# Engineering a minibinder for Ubiquitin-related modifier 1

The target is Ubiquitin-related modifier 1: MGRWRRKSMGVSCELGFLNMAAPLSVEVEFGGGAELLFDGVKKHQVTLPGQEEPWDIRNLLVWIKKNLLKERPELFIQGDSVRPGILVLINDADWELLGELDYQLQDQDSILFISTLHGG

The starting binder is: NRLAGEIKRFIEEAEKLRARTKSKEDRRNVMLFIILLRRYLGILEGTFRGRMSKLIVYEYTRDHYNATRERLAKLDPRVADRIEYIVEEMEKEQ

In silico complex, binder last:
């Protein structure tokens, strides 16, 4: 039927583009006072570079710490996650319903980090 | 536990309110109540595995209510009255 036409072609192995995912564009928002750790800027349009590994929240947090967070990282990051008093919403849903650190980002996702700081 | 029952009822009604609410700010405010109260309920029932204490969850819920009470009352006064009662009962448990 057509299998003889495929036997002599090994062209698929020449495609270097299969090793790179496209860049992702996501919106990262900070609220509840968390924006103070980011020069008071609440909304950030973020372009994550292409990479072989899928972007997940864990990798996003590493990127945020390196590229956006300027001071007092202990007020945002604890271990490989957010500080316990920070709530995380992904497209307006609680990240606990979506896999938390293991949620794989999709282009145009909106990620909101809300610090639950006590006023005083 | 009477408070746990009130929290469960609030969560059900708040989910319905959120589903019919068009304003992003109002939906976000209601969603935060749902998240905080689910965590408090989980702490009461021994099912929450996060790193927030009962006291901390209460304090965040109280602060969120105080910050949003007027807007929530305009959105749905019955839901506003219910969360006010819940916050008062949560305070008694601290």
């Amino acid at each position: 039927m057509g299998r003889w036409r495929r036997k002599s072609m090994g062209v698929s192995c020449e495609l270097g583009f299969l090793n790179m995912a496209a860049p992702l564009s996501v919106e990262v928002e900070f609220g509840g006072g968390a924006e103070l750790l980011f020069d008071g800027v609440k909304k950030h349009q973020v372009t994550l570079p292409g990479q072989e590994e899928p972007w997940d929240i864990r990798n996003l947090l590493v990127w945020i710490k390196k590229n956006l967070l300027k001071e007092r990282p202990e007020l945002f990051i604890q271990g490989d996650s957010v500080r316990p008093g920070i709530l995380v919403l992904i497209n307006d849903a609680d990240w606990e319903l979506l896999g938390e650190l293991d949620y794989q980002l999709q282009d145009q996702d909106s990620i909101l980090f809300i610090s639950t700081l006590h006023g005083g | 536990n009477r408070l746990a029952g009130e929290i469960k009822r609030f969560i059900e009604e708040a989910e319905k309110l959120r589903a019919r609410t068009k304003s992003k700010e109002d939906r976000r405010n209601v969603m935060l109540f749902i998240i905080l109260l689910r965590r408090y309920l989980g702490i009461l029932e021994g099912t929450f595995r996060g790193r927030m204490s009962k006291l901390i969850v209460y304090e965040y819920t109280r602060d969120h209510y105080n910050a949003t009470r007027e807007r929530l009352a305009k959105l749905d006064p019955r839901v506003a009255d219910r969360i006010e009662y819940i916050v008062e009962e949560m305070e008694k448990e601290q």

The structures and binding effects below, however plausible, are computed rather than measured.

## The charged residues of helices 2 and 3

Relative to the template (the best design so far, here the starting binder), the mutant with Arg28→Pro and Asp63→Gly is predicted to bind worse. In the template, Arg28 forms a salt bridge with target Glu29 and rests against target Leu112, while Asp63 hydrogen-bonds to target His118. The mutant cannot be placed reliably. Neither new residue can supply those polar contacts, and proline may also distort helix 2.

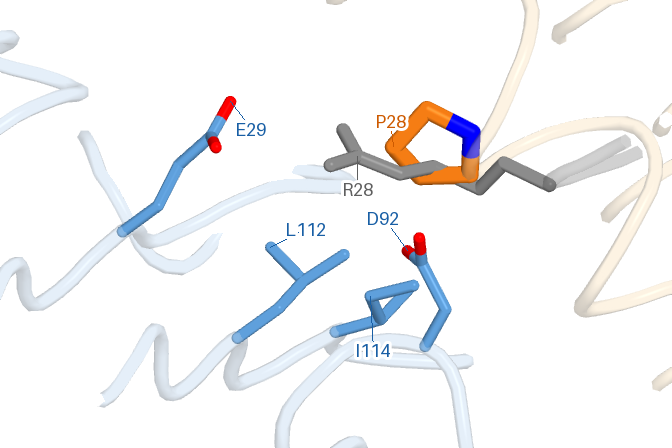
Arg28→Pro, with the old side chain in gray, the new one in orange and target Glu29, Asp92, Leu112 and Ile114 in blue. Dashes in these pictures mark polar contacts in a single prediction; the text counts only contacts that most of the models share.

Arg28→Lys with Glu59→Ile, compared with the template, is predicted to reduce affinity. Lysine keeps the positive charge but has a shorter reach toward target Glu29, and isoleucine replaces a helix 3 glutamate that lies against target His118. No dependable binding mode emerges, and either edit could be responsible.

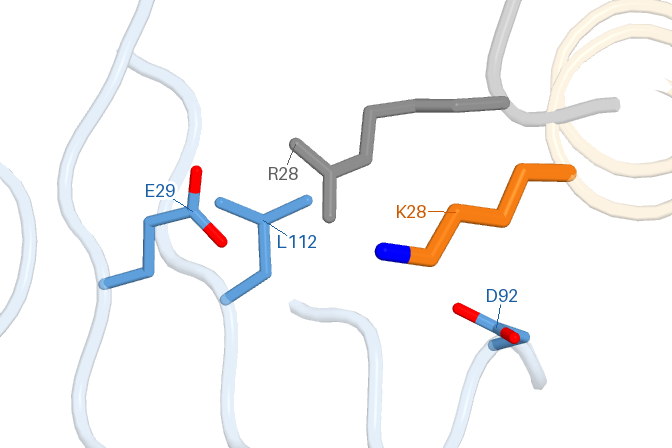
Arg28→Lys beside target Glu29, Asp92 and Leu112.

Consider Arg39→Asn with Glu59→Ser. The pair is expected to hurt binding. Arg39, on helix 2, forms a salt bridge with target Glu96 that a short, neutral asparagine cannot reproduce. This is a plausible cause, although the mutant's placement is uncertain and position 59 changes too.

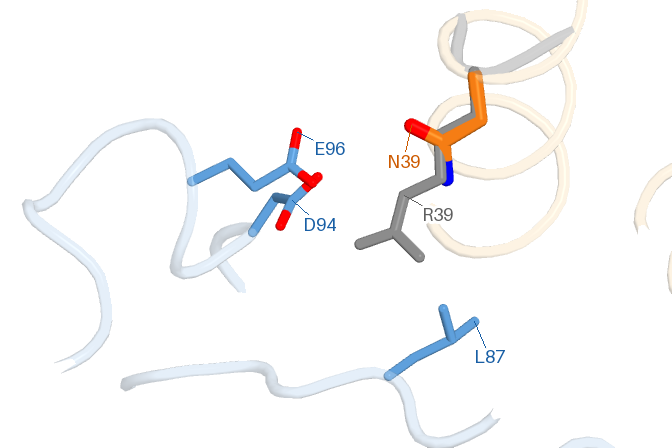
Arg39→Asn, overlaid on the template's pose, with target Leu87, Asp94 and Glu96.

The Arg39→Lys mutant, set against the template, is modelled as a stronger binder. Where arginine pairs only with target Glu96, lysine bridges target Asp94 and Glu96 and lies against target Leu87. Binder Tyr60 also gains contact with that leucine. Lysine's slim chain and compact charge seem to suit an acidic site with a hydrophobic edge. This mutant becomes the template.

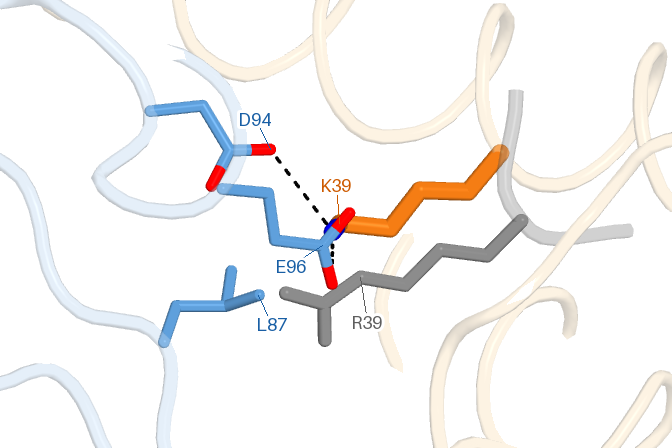
Arg39→Lys beside target Leu87, Asp94 and Glu96.

## The face of helix 2 and the following loop

Relative to the new template, the combination of Leu36→Ile, Lys39→Ile and Arg51→Tyr is predicted to bind far worse. Leu36 only grazes target Leu87, but Lys39 holds the acidic pair, and Arg51 in the loop hydrogen-bonds to target Gln78 and the target Val82 backbone while leaning on target Pro84. The mutant yields no trustworthy complex, perhaps because it gives up both charged side chains.

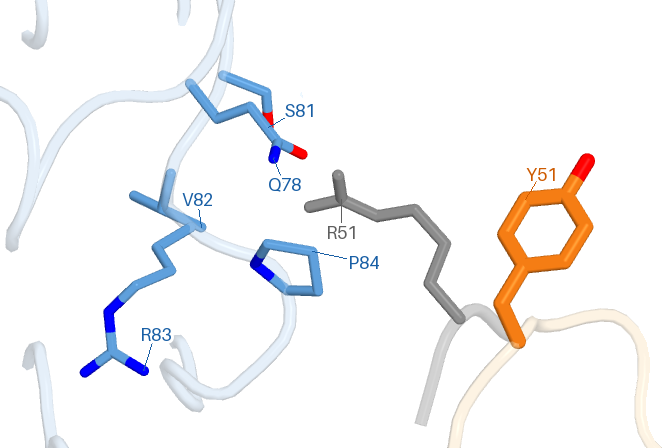
Arg51→Tyr, overlaid on the template's pose, with target Gln78, Val82 and Pro84.

Ile35→His with Arg51→Tyr, compared with the template, is predicted to reduce affinity sharply. Ile35 sits against target Leu89 and Asp94, where a polar ring may fit poorly, and tyrosine is unlikely to copy arginine's hydrogen bonds. Both explanations are tentative, since the mutant finds no convincing orientation.

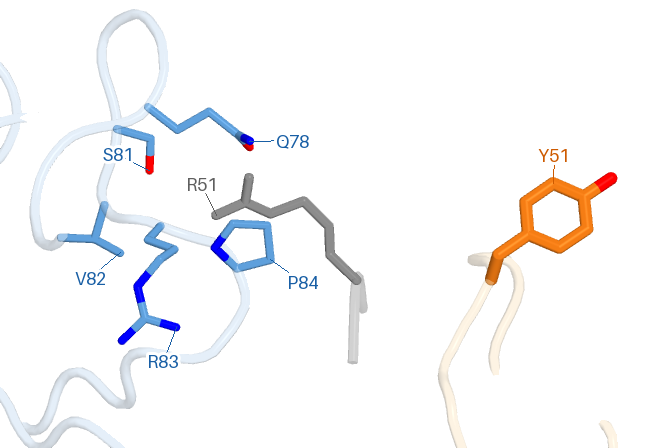
Arg51→Tyr in this double mutant, overlaid on the template's pose, with target Gln78, Val82 and Pro84.

## The edges of the interface

Take Glu59→Thr. It leaves predicted binding about the same. In this template Glu59 has no lasting contact with the target, and threonine merely brushes the target's terminal Gly119 and Gly120, so little appears to be at stake. The template keeps glutamate.

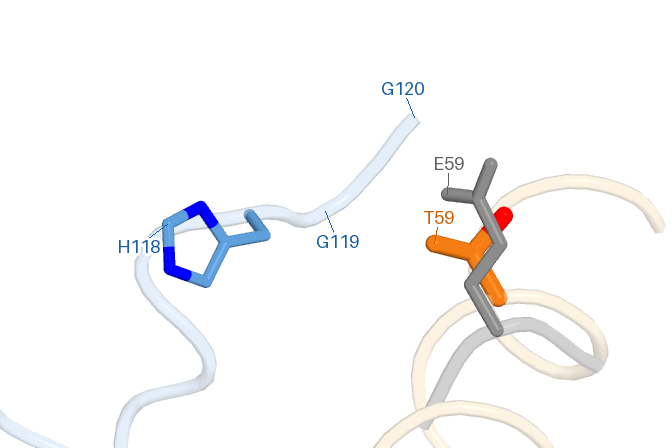
Glu59→Thr near target His118, Gly119 and Gly120.

The Met31→Arg mutant, set against the template, is computed to be a weaker binder. Methionine makes only glancing contact with target Asp92, whereas arginine hydrogen-bonds to that residue's backbone. The contacts do not explain the loss, and they show that an added hydrogen bond need not improve a design.

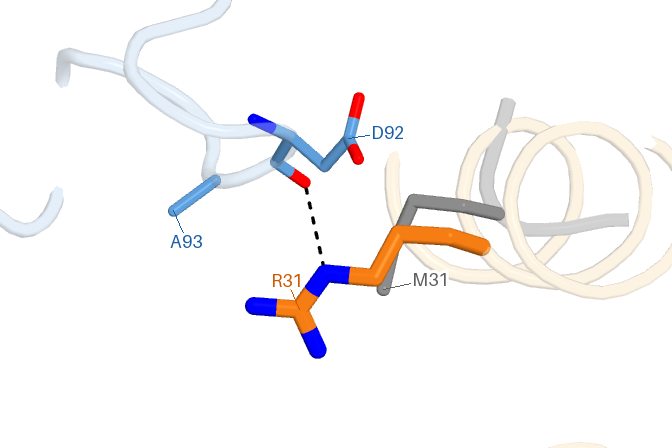
Met31→Arg near target Asp92 and Ala93.

## The target's strands and their flanking loops

Relative to the template, Leu32→Glu with Lys39→Tyr is expected to bind far worse. Leu32 covers target Ile114, a nonpolar surface where burying a carboxylate should be costly, and tyrosine cannot form the salt bridges of Lys39. Either edit might explain why this mutant has no well-defined bound position.

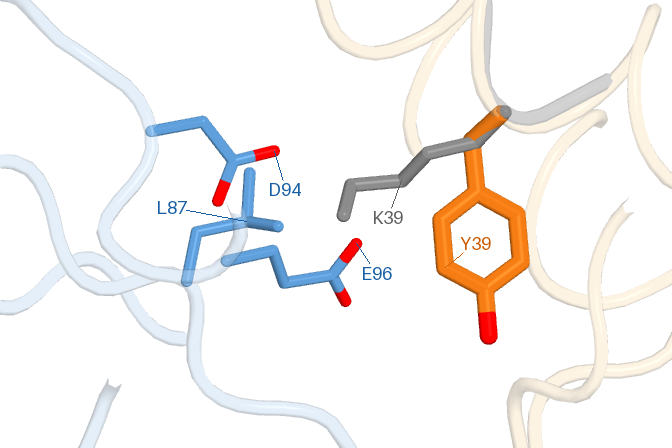
Lys39→Tyr, overlaid on the template's pose, with target Leu87, Asp94 and Glu96.

Arg28→Asn, compared with the template, is predicted to reduce affinity. The salt bridge to target Glu29 and the packing against target Leu112 both disappear, with nothing steady in their place. Because the edit stands alone, it suggests that arginine's reach and charge matter here.

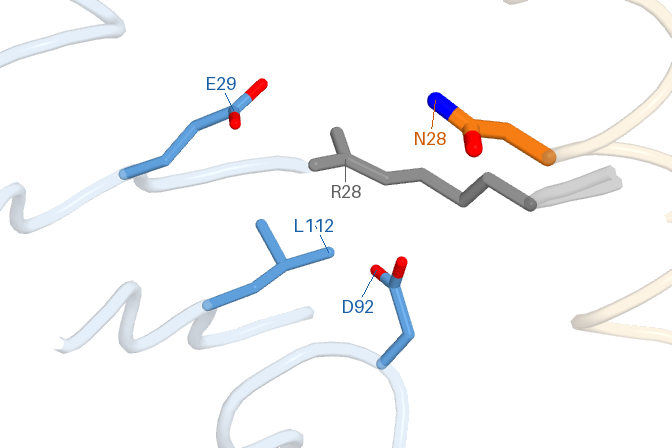
Arg28→Asn beside target Glu29, Asp92 and Leu112.

Now consider Arg51→Ser, Met52→Asn and Tyr60→Asn together. They make little difference to predicted binding. Ser51 loses arginine's contacts, and Asn52 trades packing on target Leu87 for a hydrogen bond to the target Pro84 backbone. Tyr60 touches target Leu87 and Thr116 and bonds to the target Ile114 backbone, whereas Asn60 packs and hydrogen-bonds with target Thr116 alone. The binder also shifts on the target, so new contacts may offset lost ones. The template is unchanged.

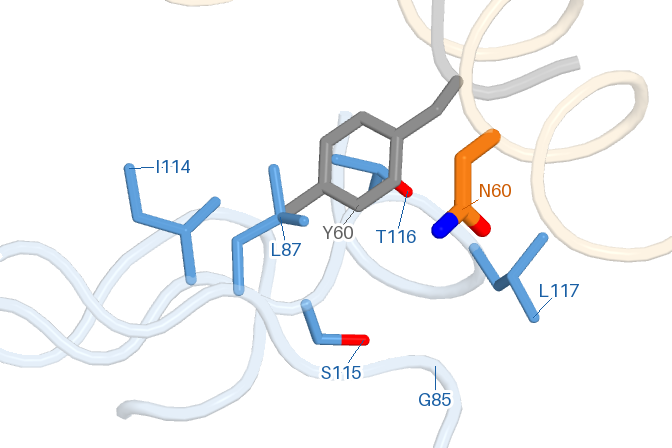
Tyr60→Asn beside target Leu87, Ile114 and Thr116.

The Lys39→Phe mutant, set against the template, is modelled as a much weaker binder. Its complex is too uncertain to interpret. Phenylalanine could in principle contact target Leu87 but offers no charge to target Asp94 and Glu96, which suggests that hydrophobic bulk cannot substitute for lysine.

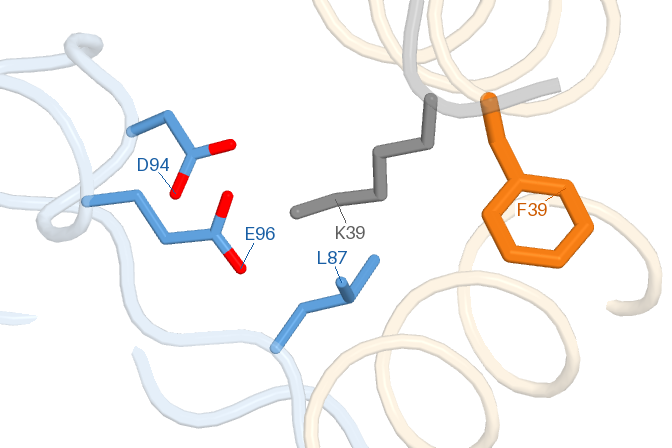
Lys39→Phe, overlaid on the template's pose, with target Leu87, Asp94 and Glu96.

Relative to the template, Asp63→Gln is predicted to bind about equally well. Aspartate scarcely reaches target Thr116, while glutamine rests on it and hydrogen-bonds to the target Gly119 backbone. Binder Tyr60 also gains a bond to the target Thr116 backbone. Contacts near the target's tail may be worth little, and the edit is not carried forward.

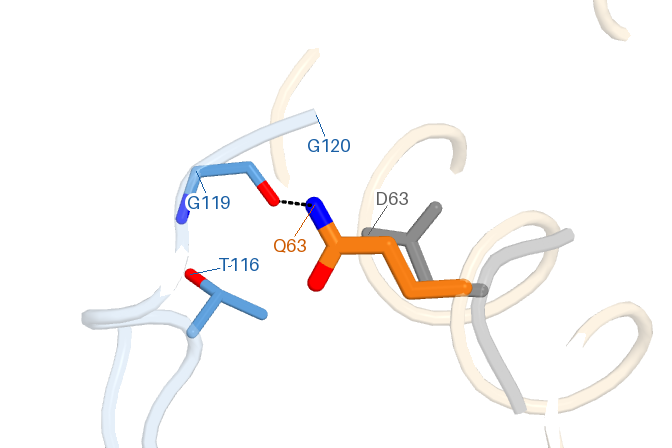
Asp63→Gln near target Thr116, Gly119 and Gly120.

Lys39→Asp, compared with the template, is predicted to reduce affinity greatly. No credible docked arrangement results. A negative charge replaces the positive one beside target Asp94 and Glu96, presumably turning attraction into repulsion.

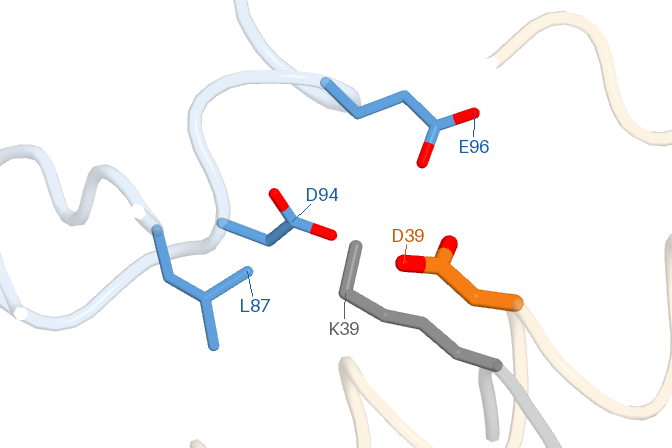
Lys39→Asp beside target Leu87, Asp94 and Glu96.

Turn to Arg51→Leu. It is expected to hurt binding. Leucine cannot make arginine's hydrogen bonds to target Gln78 and Val82, and it also fails to stay against target Pro84. A long hydrogen-bond donor seems useful in this pose, although the earlier serine mutant, with its other edits and shifted position, manages without one.

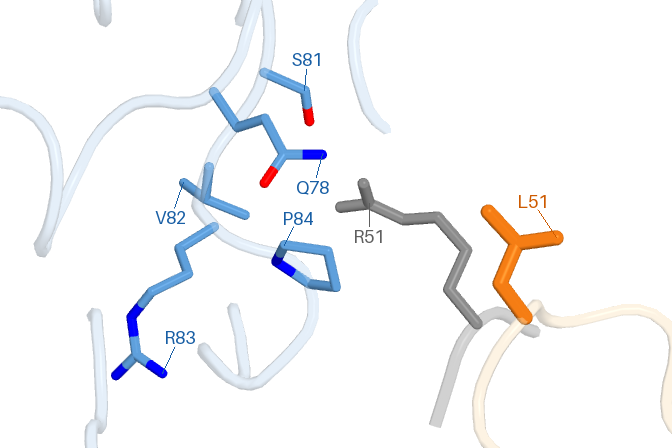
Arg51→Leu near target Gln78, Val82 and Pro84.

The mutant with Leu32→Ile and Tyr60→Leu, set against the template, is computed to be a much stronger binder. Ile32 keeps the contact with target Ile114. Leu60 stays on target Thr116 but gives up tyrosine's contacts with target Leu87 and the target Ile114 backbone, while binder Ile56 newly settles against target Gly85. A smaller residue at 60 may let helix 3 sit more snugly, but neither edit is tested alone. Both enter the template.

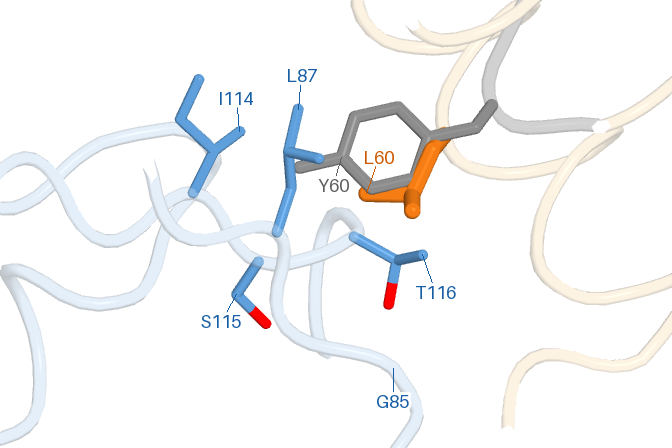
Tyr60→Leu beside target Gly85, Leu87, Ile114 and Thr116.

## The rim around the hydrophobic patch

Relative to this template, Arg28→Glu is predicted to bind far worse. Glutamate retains neither the salt bridge with target Glu29 nor the contact with target Leu112. Repulsion between like charges may be why the penalty exceeds that of neutral asparagine, though the templates differ.

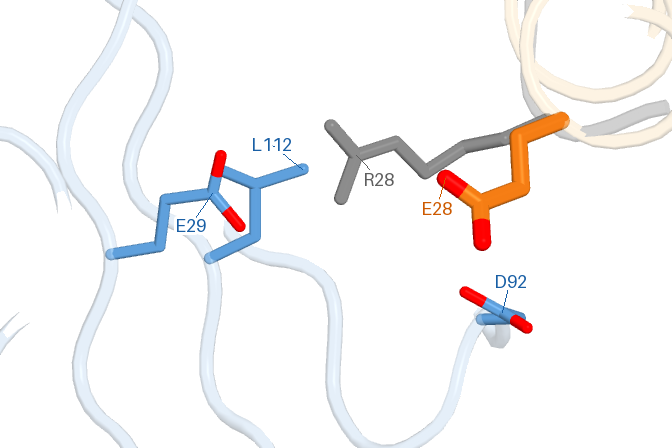
Arg28→Glu beside target Glu29, Asp92 and Leu112.

Met52→Tyr with Glu59→Asn, compared with the template, is predicted to reduce affinity. Tyr52 abandons methionine's contact with target Leu87, instead touching target Ile86 and bonding to its backbone. Asn59 firms up a marginal contact with target Thr116. Uncovering target Leu87 may be the cost, but the contacts do not settle the matter.

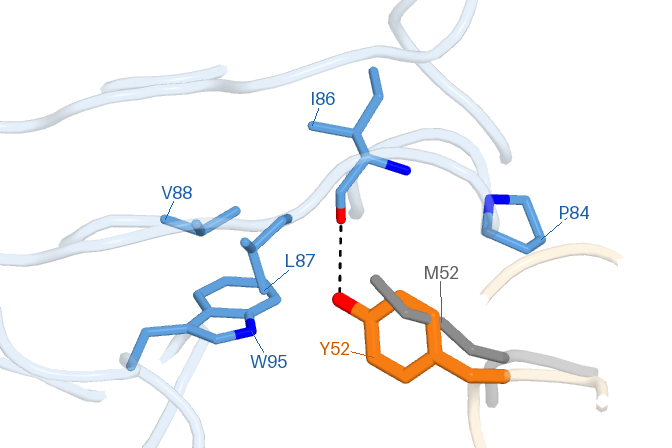
Met52→Tyr near target Pro84, Ile86, Leu87 and Trp95.

Consider Ser23→Asp, Met31→Asn and Phe48→Tyr. Together they are expected to help binding. Position 23 has no persistent target contact before or after. Asn31 turns methionine's light touch on target Asp92 into a backbone hydrogen bond, and Tyr48 keeps its ring against target Glu96 while adding a hydrogen bond to it. The tyrosine hydroxyl is an attractive explanation, since Arg31 bonds to the same backbone without benefit, but no mutant isolates it. All three edits are kept.

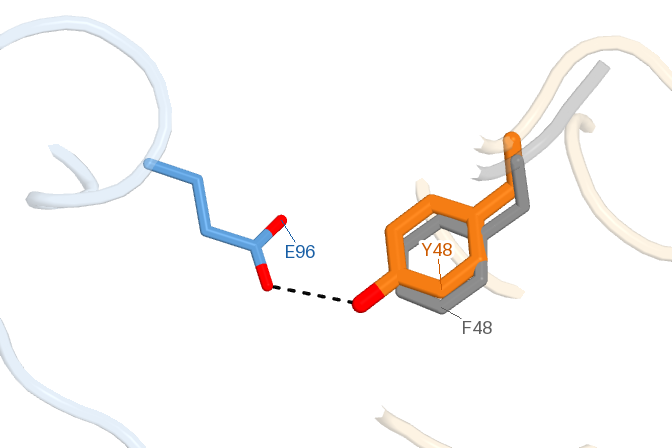
Phe48→Tyr beside target Glu96.

## The whole interface

The best design carries Ser23→Asp, Met31→Asn, Leu32→Ile, Arg39→Lys, Phe48→Tyr and Tyr60→Leu. Its interface is modelled with confidence, and it is predicted to bind far better than the starting binder.

Its sequence is: NRLAGEIKRFIEEAEKLRARTKDKEDRRNVNIFIILLRKYLGILEGTYRGRMSKLIVYELTRDHYNATRERLAKLDPRVADRIEYIVEEMEKEQ

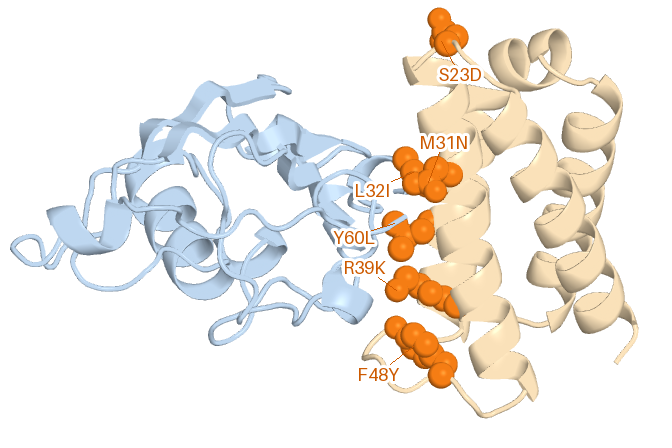
The final complex, with the target in pale blue, the binder in pale orange and side chains that differ from the start as orange spheres.

The predictions favor a binder that covers the target's hydrophobic strands with aliphatic side chains. Binder Ile32, Ile35, Leu36 and Met52 together cover target Leu87, Leu89 and Ile114. From helix 3, Ile56 meets target Pro84 and Gly85, and Leu60 meets target Ile114 and Thr116.

Around this core, they favor positive charge: lysine at binder position 39 for target Asp94 and Glu96, arginine at 28 for target Glu29, and arginine at 51 for the target Val82 backbone. Neutral hydrogen-bond donors at binder positions 31 and 48 appear to suit target Asp92 and Glu96, though they are favored only as part of a combination.

The clearest things to avoid are acidic residues at binder positions 28 and 39 and an aromatic ring at 39, followed by a short neutral residue at 28, arginine at 31 and leucine at 51. Polar residues at 32 and 35 are suspect, on the evidence of double mutants only. Extra contacts with the target's tail, from positions 59 or 63, bring no predicted gain.